# Designing a minibinder for a glycoside hydrolase family 3 C-terminal domain

The target is a glycoside hydrolase family 3 C-terminal domain-containing protein from rosids, and the sequence shown may be only one domain of it.

Target: MHRDLAREAVRRSLVLLKNGKDPMEPFLPLERKAKRILIAGTHADDLGNQCGGWTATKYGSSGRITIGTTILEAIKKAVGDDTEIIYEKYPSTETLARQDITFAIVAVGEAPYAEGKGDNSKLVIPLNGADIISSVADKIPSLVILISGRPLVLEPWLLEKIDALVAAWLPGTEGDGIADVIFGDHDFEGQLPVTWFKRVEQLPVNAGDNSYDPLYPLGFGLACNKERG

Starting binder: GNPLEFFPLLWQVMMMFLSSAKSDKEREEYDNIYDKLYSKMEAAYNEYLEQDPDEDDEELQEEAEEKMYELVLEMVKEMDKVKKKYQ

A model of the two together, with the target as the first chain:
């Protein structure tokens, strides 16, 4: 009952931050007919990481701590049995050297935290997330899905390497909502409800400030079927 | 089920409305509604904990989950009114 609402909330809150290295050549939506895809990252198959700080423990936990659908499980259902899925949290050099992987989906973000904000004063992508993204994106066309309750640092050198970037916030138990959108069953509707800063030193940053210099401004969001301002 | 799963649900539903908002005034109204409903949800969860439920107390758990889901629906109803106001 409530999972239908949760899935809808995930679908409608996703924000597309980048789609294609060339705006004229969009990367999303992804094709379901790929013969082989790579799924990677610390948040790809971990419900604790998807739920943030509101899991069965006070400070949250990684792993299978509640009932729900991971991003990996949702993608498997969406592409069906004809697509081979390689799942590696930290892809090996052997996997990355393969020439027969059509694209990768890299899910990274913040570790779970409870009732407060996380204690990441640098706001970098933790758990080696930037390293995972970089190693995969150097070799394989890549969608990055960020799982966090807030904007994280996105360095220009890292952004240049990736083909698409989605802010998924905290999808909770409903990884299927992400699959619904990245494969094109639903278009992206979300717009940033907060400014995405360039550097931590800018904080606090507010729209309307004389020195407003965001990475992505408040209200930003792309769509696959039409441009959004 | 787990009563704690309704907190990320409340959050993500708020993000759904915030992500569709067209103005700072609309966003502020959604934020205010979320803060109110989050406080009510914390109270409902603390009431559940004060009953000292054990792992096998399915009746208390289901009762808490129902109350917390009703709070999510209340938030949706209030935020829908705001959305219509700004249409």
């Amino acid at each position: 009952m409530h999972r239908d609402l949760a899935r809808e909330a995930v679908r409608r809150s996703l924000v597309l931050l980048k789609n294609g290295k060339d705006p004229m050549e969009p990367f999303l939506p992804l094709e379901r007919k790929a013969k082989r895809i790579l799924i990677a990252g610390t948040h790809a198959d971990d419900l604790g990481n998807q739920c943030g700080g509101w899991t069965a423990t006070k400070y949250g936990s990684s792993g299978r701590i509640t009932i729900g659908t991971t991003i990996l499980e949702a993608i498997k259902k969406a592409v069906g049995d004809d697509t081979e899925i390689i799942y590696e949290k930290y892809p090996s050099t052997e996997t990355l050297a393969r020439q027969d992987i059509t694209f990768a989906i890299v899910a990274v973000g913040e570790a779970p935290y409870a009732e407060g904000k996380g204690d990441n004063s640098k706001l970098v992508i933790p758990l080696n997330g930037a390293d995972i993204i970089s190693s995969v994106a150097d070799k394989i066309p890549s969608l990055v899905i960020l799982i966090s309750g807030r904007p994280l640092v996105l360095e220009p050198w890292l952004l240049e390497k990736i083909d698409a970037l989605v802010a998924a916030w905290l999808p909770g138990t409903e990884g299927d909502g992400i699959a619904d959108v990245i494969f094109g069953d639903h278009d992206f509707e979300g717009q940033l409800p907060v400014t995405w800063f360039k550097r931590v030193e800018q904080l606090p940053v507010n729209a309307g400030d004389n020195s407003y210099d965001p990475l992505y401004p408040l209200g930003f969001g792309l769509a696959c079927n039409k441009e959004r301002g | 089920g787990n009563p704690l799963e309704f907190f990320p649900l409340l959050w993500q539903v708020m993000m759904m409305f915030l992500s569709s908002a067209k103005s700072d005034k609309e966003r502020e109204e959604y934020d205010n509604i979320y803060d109110k409903l989050y406080s009510k949800m914390e109270a409902a969860y603390n009431e559940y904990l004060e009953q000292d439920p054990d792992e096998d107390d399915e009746e208390l758990q289901e009762e808490a989950e129902e109350k917390m889901y009703e709070l999510v629906l209340e938030m949706v109803k209030e935020m829908d009114k705001v959305k219509k106001k700004y249409q």

Nothing here was measured in a lab: the structures are modelled, and each effect was called from how a structure prediction model judged the interface.

## 1. Val13Glu

Compared with the working design, Val13Glu was predicted to reduce affinity for the target, and by a large margin. Position 13 is in the binder's first helix, where valine packed against the target's Leu5. With glutamate there, the model no longer settled on a confident placement for the binder. The likely reason is charge: a carboxylate gains nothing from a greasy leucine and pays to give up water. The valine stayed.

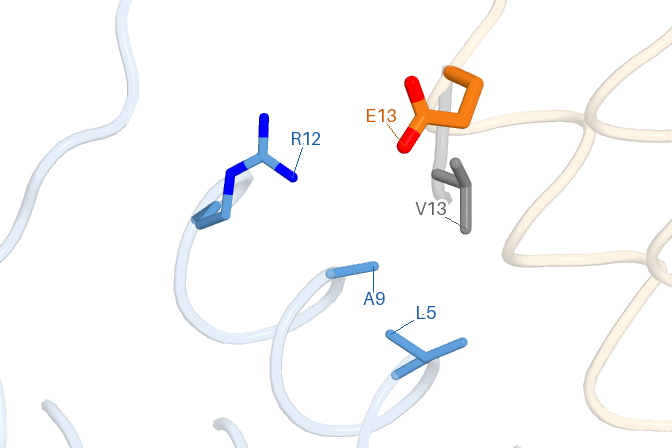
Close-up of Val13Glu, with the old side chain in gray, the new one in orange, and the target's Leu5, Ala9 and Arg12 in blue. Only one of the repeated predictions is pictured each time, with dashes for its possible hydrogen bonds; the text counts only contacts that most of the models share.

## 2. Leu73Met

The Leu73Met variant's predicted grip on the target was no tighter or looser than before. Residue 73 is in the binder's third helix, at the margin of the interface. Leucine only grazed the target's Leu5, and methionine did the same. Both side chains are apolar and similar in size, which probably explains why so little changed. The working design kept Leu73.

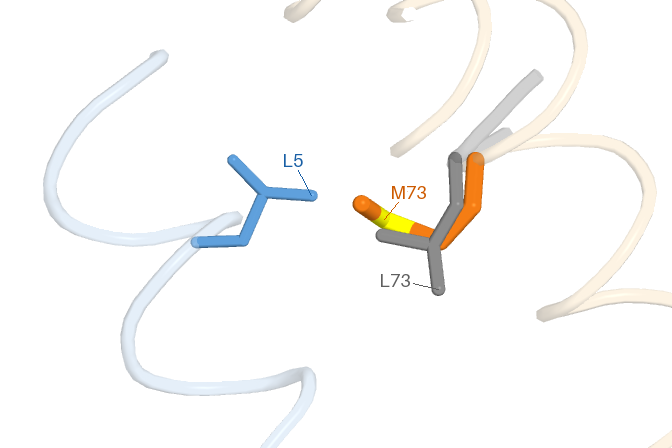
Close-up of Leu73Met beside the target's Leu5.

## 3. Leu9Phe, Gln12Asn and Ala21Glu

For the variant with Leu9Phe, Gln12Asn and Ala21Glu, predicted target affinity was far lower than that of the working design. In the first helix, Leu9 had packed on the target's His2, Leu5 and Ala6. Gln12 had touched Ala9 and Val10 while hydrogen bonding to Ser13 and to the backbone of Ala168 and Leu170. Ala21, in the loop that follows, merely brushed Gln191. No reliable pose survived. Asparagine is shorter than glutamine and may not have reached the same partners, but the three mutations can't be separated. None was kept.

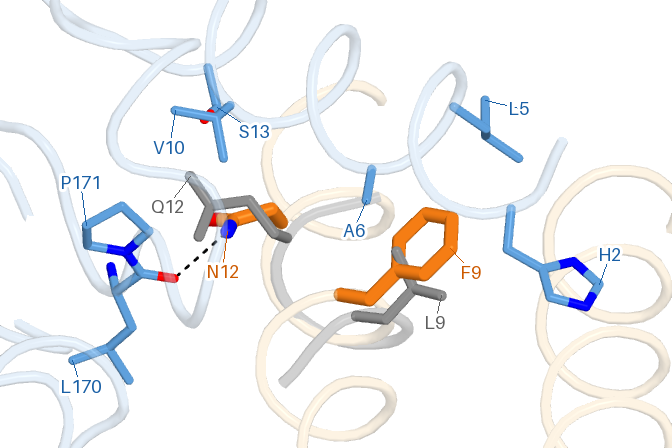
Close-up of Gln12Asn and Leu9Phe, with the target's His2, Leu5, Ala6, Val10, Ser13, Leu170 and Pro171.

## 4. Gln12Tyr, Ser19Leu and Asp24Val

Next to the working design, the variant carrying Gln12Tyr, Ser19Leu and Asp24Val was predicted to bind the target much worse. Gln12 was again the residue with the hydrogen bonds described above. Ser19, near the end of the first helix, packed on the target's Gly190, and its backbone hydrogen bonded with that of Gln191. Asp24, at the start of the second helix, only skimmed Leu218. The modelled complex lost its defined arrangement. Bulk may be to blame, since tyrosine and leucine are both much larger than what they replaced, though the test doesn't say which mutation mattered. All three were dropped.

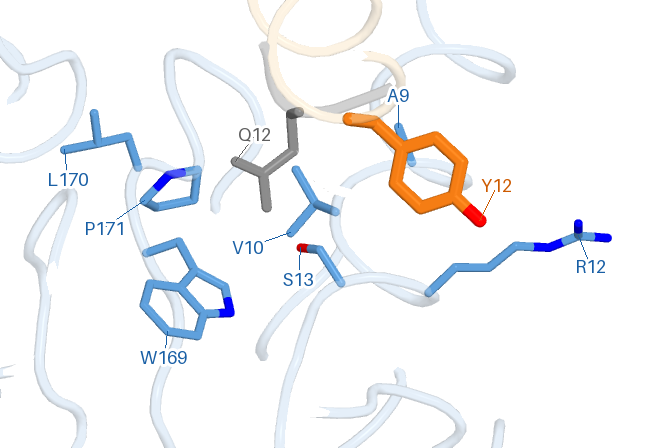
Close-up of Gln12Tyr, with the target's Ala9, Val10, Arg12, Ser13, Trp169, Leu170 and Pro171.

## 5. Phe7Met, Met16Gln and Tyr38Arg

Against the target, Phe7Met, Met16Gln and Tyr38Arg together made for a far worse binder, according to the prediction. Phe7 had packed on the target's Trp54, and Met16 on Glu8, Ala9 and Arg12, both from the first helix. Tyr38, in the second helix, lightly touched Trp54. With all three changed, the model could not place the binder with confidence. Two aromatic rings near a tryptophan were lost at once, which may have hurt, but the share of each mutation is unknown. The working design went on unchanged.

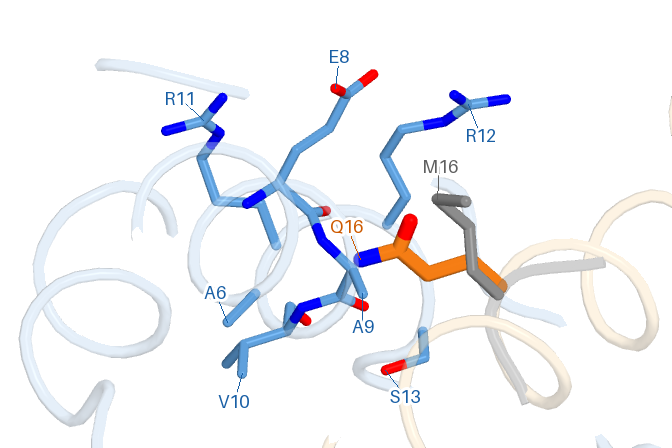
Close-up of Met16Gln, laid onto the earlier design's pose, with the target's Ala6, Glu8, Ala9, Val10, Arg11, Arg12 and Ser13.

## 6. Pro8Asn

Compared with the working design, Pro8Asn was predicted to enhance affinity for the target. Position 8 is in the first helix, facing the target's Trp54, and asparagine packed there just as proline had. The recorded difference was next door, where the binder's Glu5 gained a hydrogen bond to Thr66. That extra polar contact may have contributed, though the contacts at position 8 itself explain little. Asn8 was carried forward.

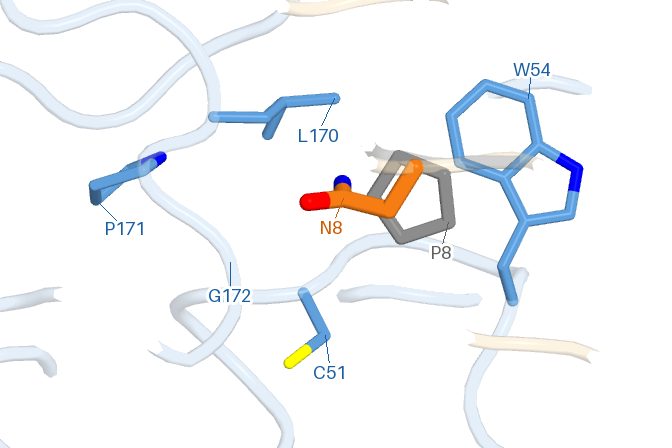
Close-up of Pro8Asn, with the target's Cys51, Trp54, Leu170, Pro171 and Gly172.

## 7. Leu4Ala, Tyr38Met and Tyr45Phe

The grip of the variant with Leu4Ala, Tyr38Met and Tyr45Phe was predicted to be tighter than before. At the start of the first helix, Leu4 had packed on the target's Ala56, which Ala4 only brushed. In the second helix, Met38 grazed Trp54 much as tyrosine had, while Phe45 shifted its light touch from Lys58 to Ala56. Elsewhere, Glu5 exchanged its hydrogen bond to Thr66 for one to His2, and Ser19 packed on Ser13. These contacts don't clearly account for the gain, and no single mutation can claim it. All three joined Asn8 in the working design.

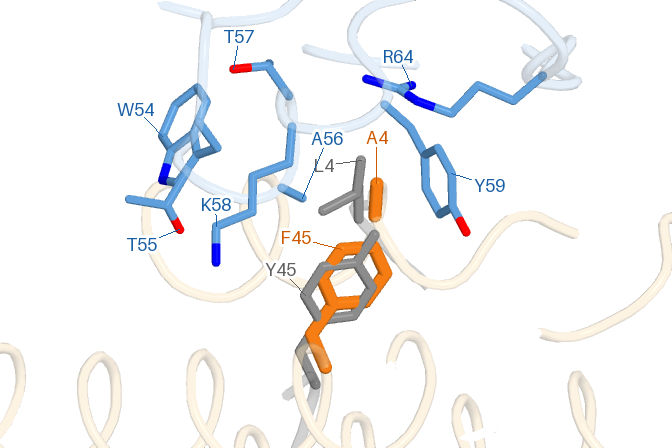
Close-up of Leu4Ala and Tyr45Phe, with the target's Trp54, Thr55, Ala56, Thr57, Lys58, Tyr59 and Arg64.

## 8. Lys22Tyr and Tyr69Leu

For the variant with Lys22Tyr and Tyr69Leu, predicted target affinity was lower than that of the working design. Lys22, in the first loop, had no steady partner, and Tyr22 just touched the target's Gln191. In the third helix, Leu69 still packed on His2, as tyrosine had. Gln12 now packed on Ala9 and Val10 and bonded to Ser13, but it gave up its hydrogen bonds to the backbone of Leu170 and Pro171. Losing the aromatic ring beside His2 may have cost something, though the pair was tested together. Neither mutation was kept.

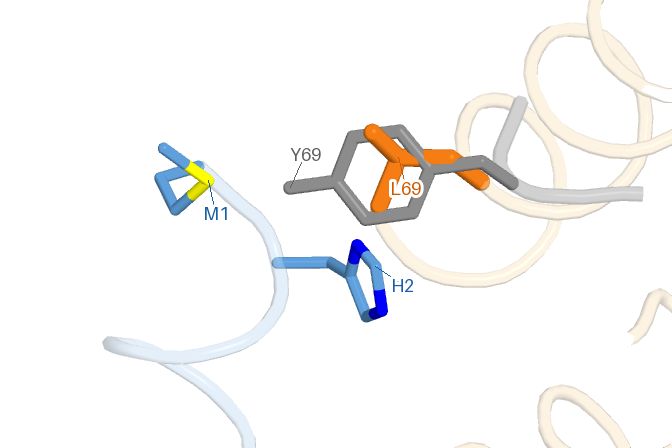
Close-up of Tyr69Leu, with the target's Met1 and His2.

## 9. Ser19Gly

Next to the working design, the Ser19Gly variant was predicted to bind the target worse. Ser19 had packed on the target's Ser13 and held a backbone-to-backbone hydrogen bond with Gln191. Gly19 merely skimmed Gln191, Leu192 and Pro193. Other contacts shifted as well: Asn8 gained a hydrogen bond to the backbone of Leu170, while Val13 came away from Leu5 and Met16 from Glu8. Glycine has no side chain to pack and makes a helix more flexible, a plausible cause of the loss. Ser19 remained.

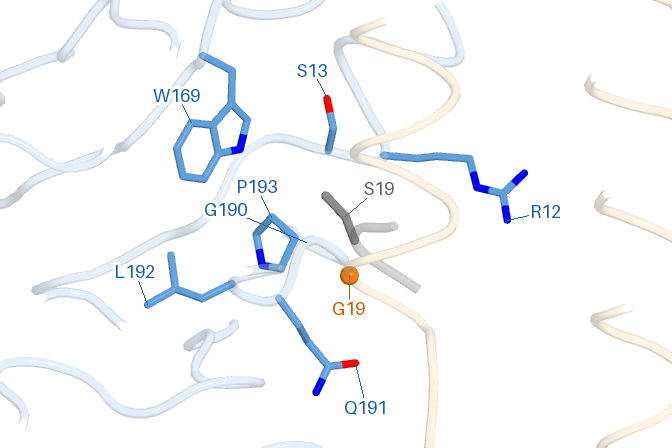
Close-up of Ser19Gly, with the target's Arg12, Ser13, Trp169, Gly190, Gln191, Leu192 and Pro193.

## 10. Leu18His, Asn46Gly and Val72Ala

Against the target, Leu18His, Asn46Gly and Val72Ala together were predicted to make for a much worse binder. All three positions had only light contacts: Leu18 (first helix) with the target's Pro193, Asn46 (second helix) with Lys58, and Val72 (third helix) with Leu5. Even so, the model lost its confident pose. Such slight contacts don't explain so large a drop. Glycine and a smaller alanine may have weakened the binder's own helices, but that is only a guess. The working design stood.

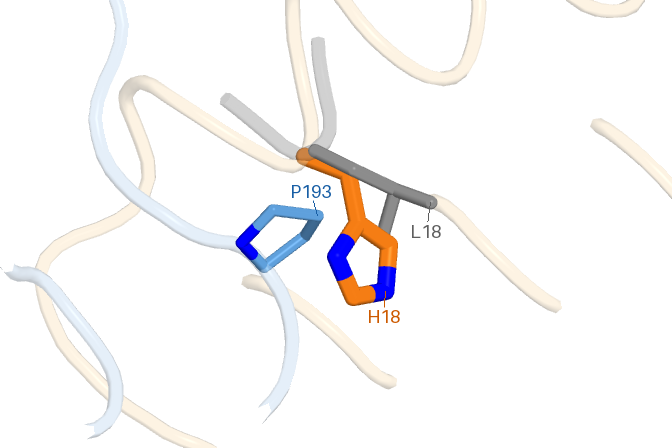
Close-up of Leu18His beside the target's Pro193.

## 11. Trp11Phe, Glu42Thr and Asn46Glu

Compared with the working design, the combination of Trp11Phe, Glu42Thr and Asn46Glu was predicted to reduce affinity for the target. Trp11, in the middle of the first helix, had packed on the target's Trp54, Gly149, Trp169 and Leu170. Phe11 kept all of these but Trp169. In the second helix, residue 42 touched nothing before or after, and Glu46 lost the faint contact with Lys58. Phenylalanine's smaller ring probably covers less of this surface, although the other two mutations may also have played a part. Trp11 was retained, along with Glu42 and Asn46.

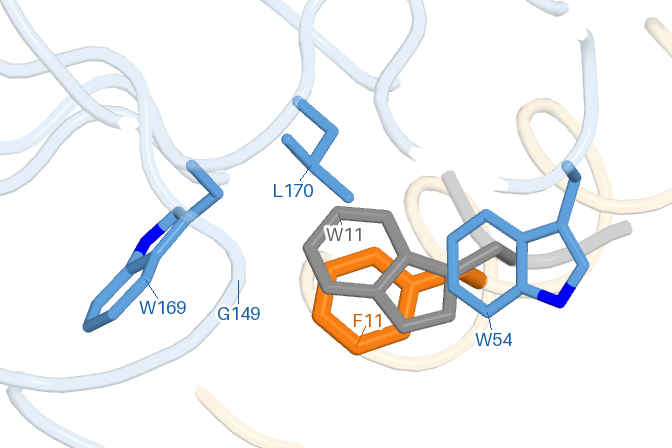
Close-up of Trp11Phe, with the target's Trp54, Gly149, Trp169 and Leu170.

## 12. Gly1Arg, Asn2Leu and Asn46Gln

The variant with Gly1Arg, Asn2Leu and Asn46Gln was predicted to have a far looser grip on the target than before. At the binder's leading end, Arg1 came near the target's Ile67, and Leu2 moved its light touch from Arg64 and Ile65 to Ala56. Gln46 lost the graze on Lys58. More notably, Trp11 no longer packed on Trp54. That lost aromatic contact may be part of the story, but the contacts don't show which mutation caused it. All three were discarded.

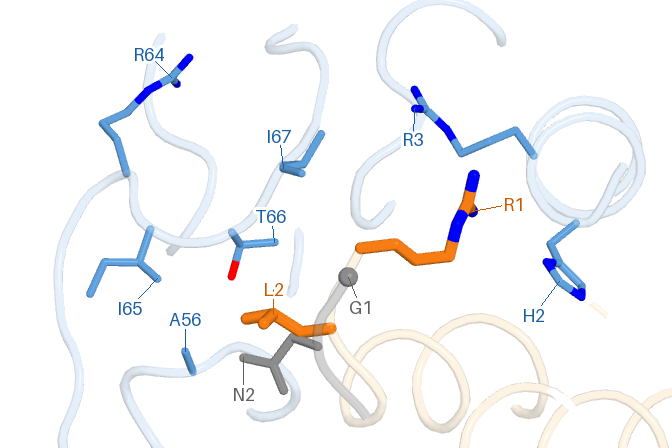
Close-up of Gly1Arg and Asn2Leu, with the target's His2, Arg3, Ala56, Arg64, Ile65, Thr66 and Ile67.

## 13. Tyr34Leu

For Tyr34Leu, predicted target affinity was far lower than that of the working design. Tyr34 is in the second helix and made only slight contact with the target's Trp54, yet replacing it left the model without a dependable pose. So small a contact doesn't account for so big an effect. The aromatic ring may matter more to the binder's own packing than to the target, but the contacts can't confirm that. Tyr34 stayed.

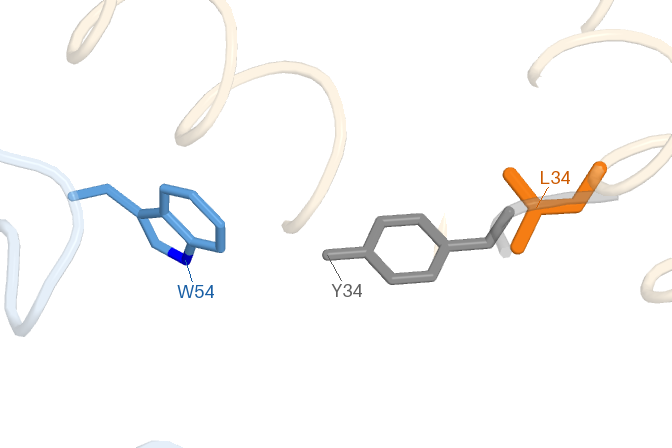
Close-up of Tyr34Leu beside the target's Trp54.

## 14. Glu42Tyr and Tyr69Ala

Next to the working design, the Glu42Tyr and Tyr69Ala variant was predicted to bind the target much worse. Tyr69, in the third helix, had packed on the target's His2, whereas Glu42 had no steady contact. With both changed, the binder's predicted position was no longer trustworthy. Alanine is too small to replace a tyrosine ring, which fits the result, but Glu42Tyr can't be cleared of blame. Both mutations were set aside.

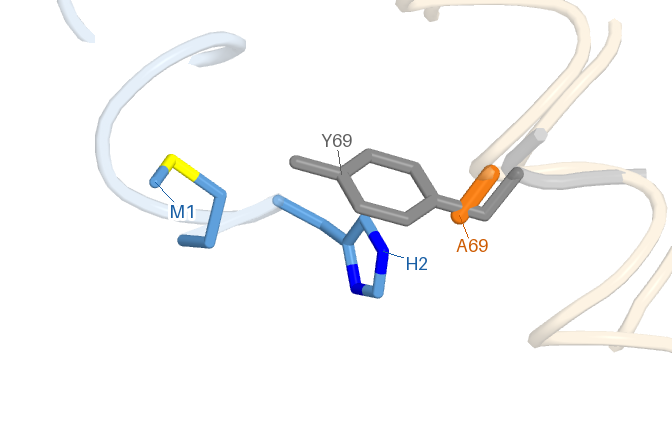
Close-up of Tyr69Ala, with the target's Met1 and His2.

## 15. Gln12Glu, Glu42Gln and Leu49Gln

Against the target, Gln12Glu, Glu42Gln and Leu49Gln together made for a far worse binder in the prediction. Gln12 had been hydrogen bonding to the backbone of the target's Leu170 and Pro171, and Leu49, at the far end of the second helix, had packed on Tyr59. Glu42 was free of the target. No confident arrangement remained. A negative charge at position 12 probably sits poorly beside apolar neighbors, though Leu49Gln also put a polar group where a greasy one had packed. The working design was left alone.

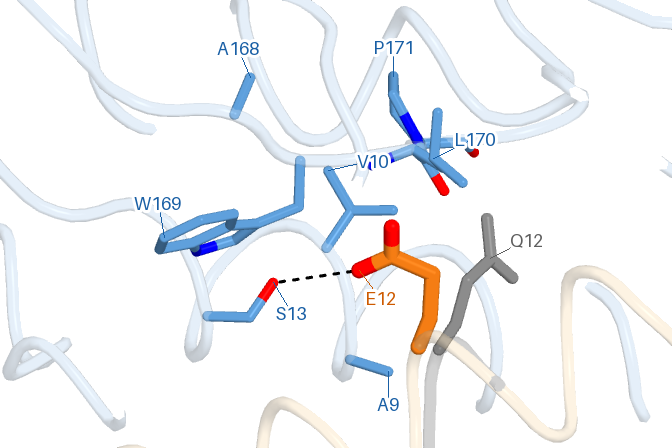
Close-up of Gln12Glu, with the target's Ala9, Val10, Ser13, Ala168, Trp169, Leu170 and Pro171.

## 16. Leu18Ile, Asp24Ile and Asn46Asp

Compared with the working design, Leu18Ile, Asp24Ile and Asn46Asp together were predicted to reduce affinity for the target substantially. Ile18 actually packed more firmly on the target's Pro193 than leucine had, and Ile24 still grazed Leu218. Asp46 lost its touch on Lys58. Nearby, Arg27 traded its packing on Leu218 for a hydrogen bond to the backbone of Pro193, and Ser19 left Ser13. This mix of gains and losses doesn't explain the size of the drop. None of the three was adopted.

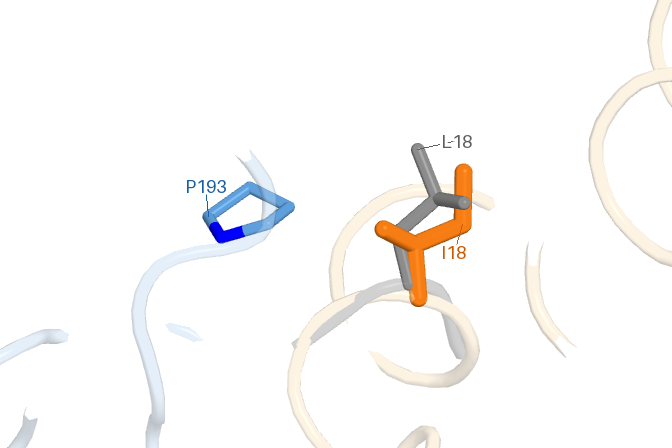
Close-up of Leu18Ile beside the target's Pro193.

## 17. Glu5Leu and Gln12Met

The Glu5Leu and Gln12Met variant's grip on the target was predicted to be tighter than before. Both residues are in the first helix. Glu5 had hydrogen bonded to the target's His2, while Leu5 packed on Cys51 and Thr66. Gln12 gave up its hydrogen bonds to the backbone of Leu170 and Pro171, and Met12 packed on Ala9, Val10 and Leu170 instead. Asn8 also gained a hydrogen bond to the backbone of Leu170, though the binder's Leu9 came away from the target's Leu5. Apolar side chains probably suit these largely apolar neighbors better, but the two mutations share the credit. Both were carried forward.

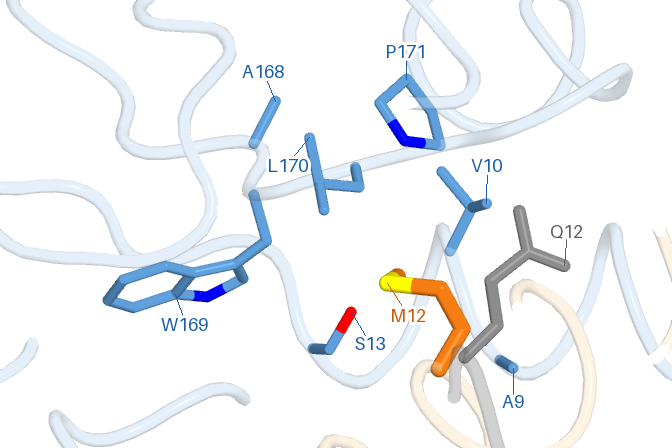
Close-up of Gln12Met, with the target's Ala9, Val10, Ser13, Ala168, Trp169, Leu170 and Pro171.

## 18. Asn2Asp

For Asn2Asp, predicted target affinity was similar to that of the working design. Asn2, in the loose leading end of the binder, had only brushed the target's Thr66, and Asp2 touched nothing steadily. The binder's Leu9 also lost its packing on His2, without a visible penalty. A residue with so little contact probably has little to lose. Asn2 was kept.

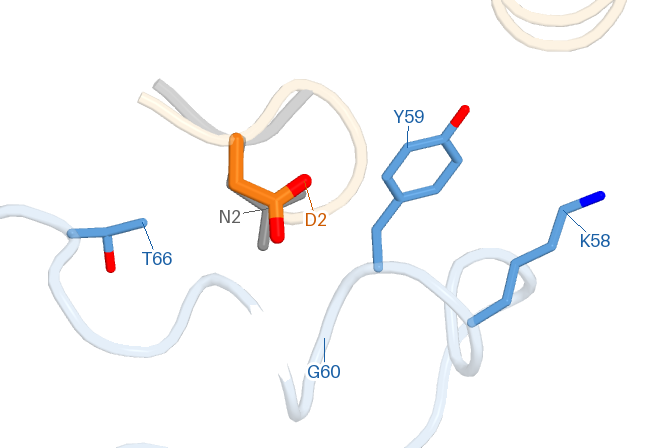
Close-up of Asn2Asp, with the target's Lys58, Tyr59, Gly60 and Thr66.

## The final design

The best design overall was the working design from round 17, which combines Leu4Ala, Glu5Leu, Pro8Asn, Gln12Met, Tyr38Met and Tyr45Phe. It was predicted to bind far better than the starting binder, with a confidently modelled interface.

Final binder: GNPALFFNLLWMVMMMFLSSAKSDKEREEYDNIYDKLMSKMEAAFNEYLEQDPDEDDEELQEEAEEKMYELVLEMVKEMDKVKKKYQ

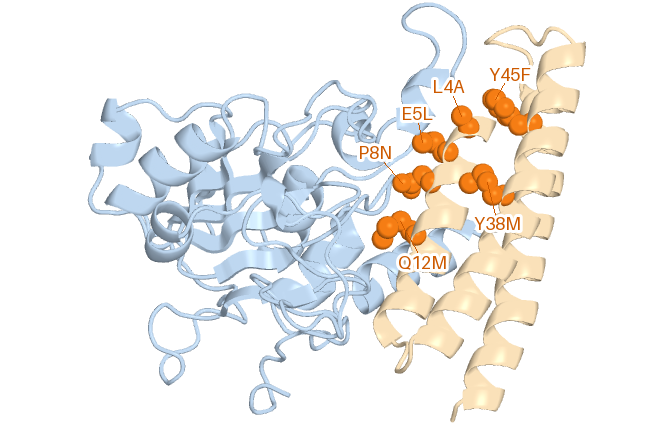
The whole final complex, with the target in pale blue, the binder in pale orange, and the side chains that differ from the start as orange spheres.

## What this target wants from a binder

The predictions favor a mostly apolar first helix laid across the target's first helix, its Trp54 region and the loop around Trp169 and Leu170. The clearest lesson is at position 13, where glutamate alone undid the predicted pose: keep a small apolar residue such as valine against the target's Leu5.

At position 12, methionine came with a gain, while asparagine, tyrosine and glutamate each came with a large loss. That points to a flexible, apolar, medium-sized side chain, though every one of these was tested alongside other mutations. Leucine at position 5 shares the credit with Met12. Position 8 is firmer ground, since asparagine improved on proline by itself.

Around the target's Trp54, Phe7 and Trp11 are best left as large aromatics, and Met16 as an apolar residue beside Glu8, Ala9 and Arg12. Tyr69 looks worth keeping against His2. The evidence for these four comes only from grouped mutations. Tyr34 has stronger support, because losing it alone was costly, even if its contacts don't say why.

Where the first helix ends, the predictions favor serine at position 19: glycine alone was worse, and leucine failed in company. Leu18 is also safest unchanged, with the same caution about grouped tests.

The margins are more forgiving. Leu73Met and Asn2Asp changed little, and trimming Leu4 to alanine was at least compatible with a gain. Above all, avoid placing charge against the apolar patch around the target's Leu5, and be wary of changing several contact residues at once.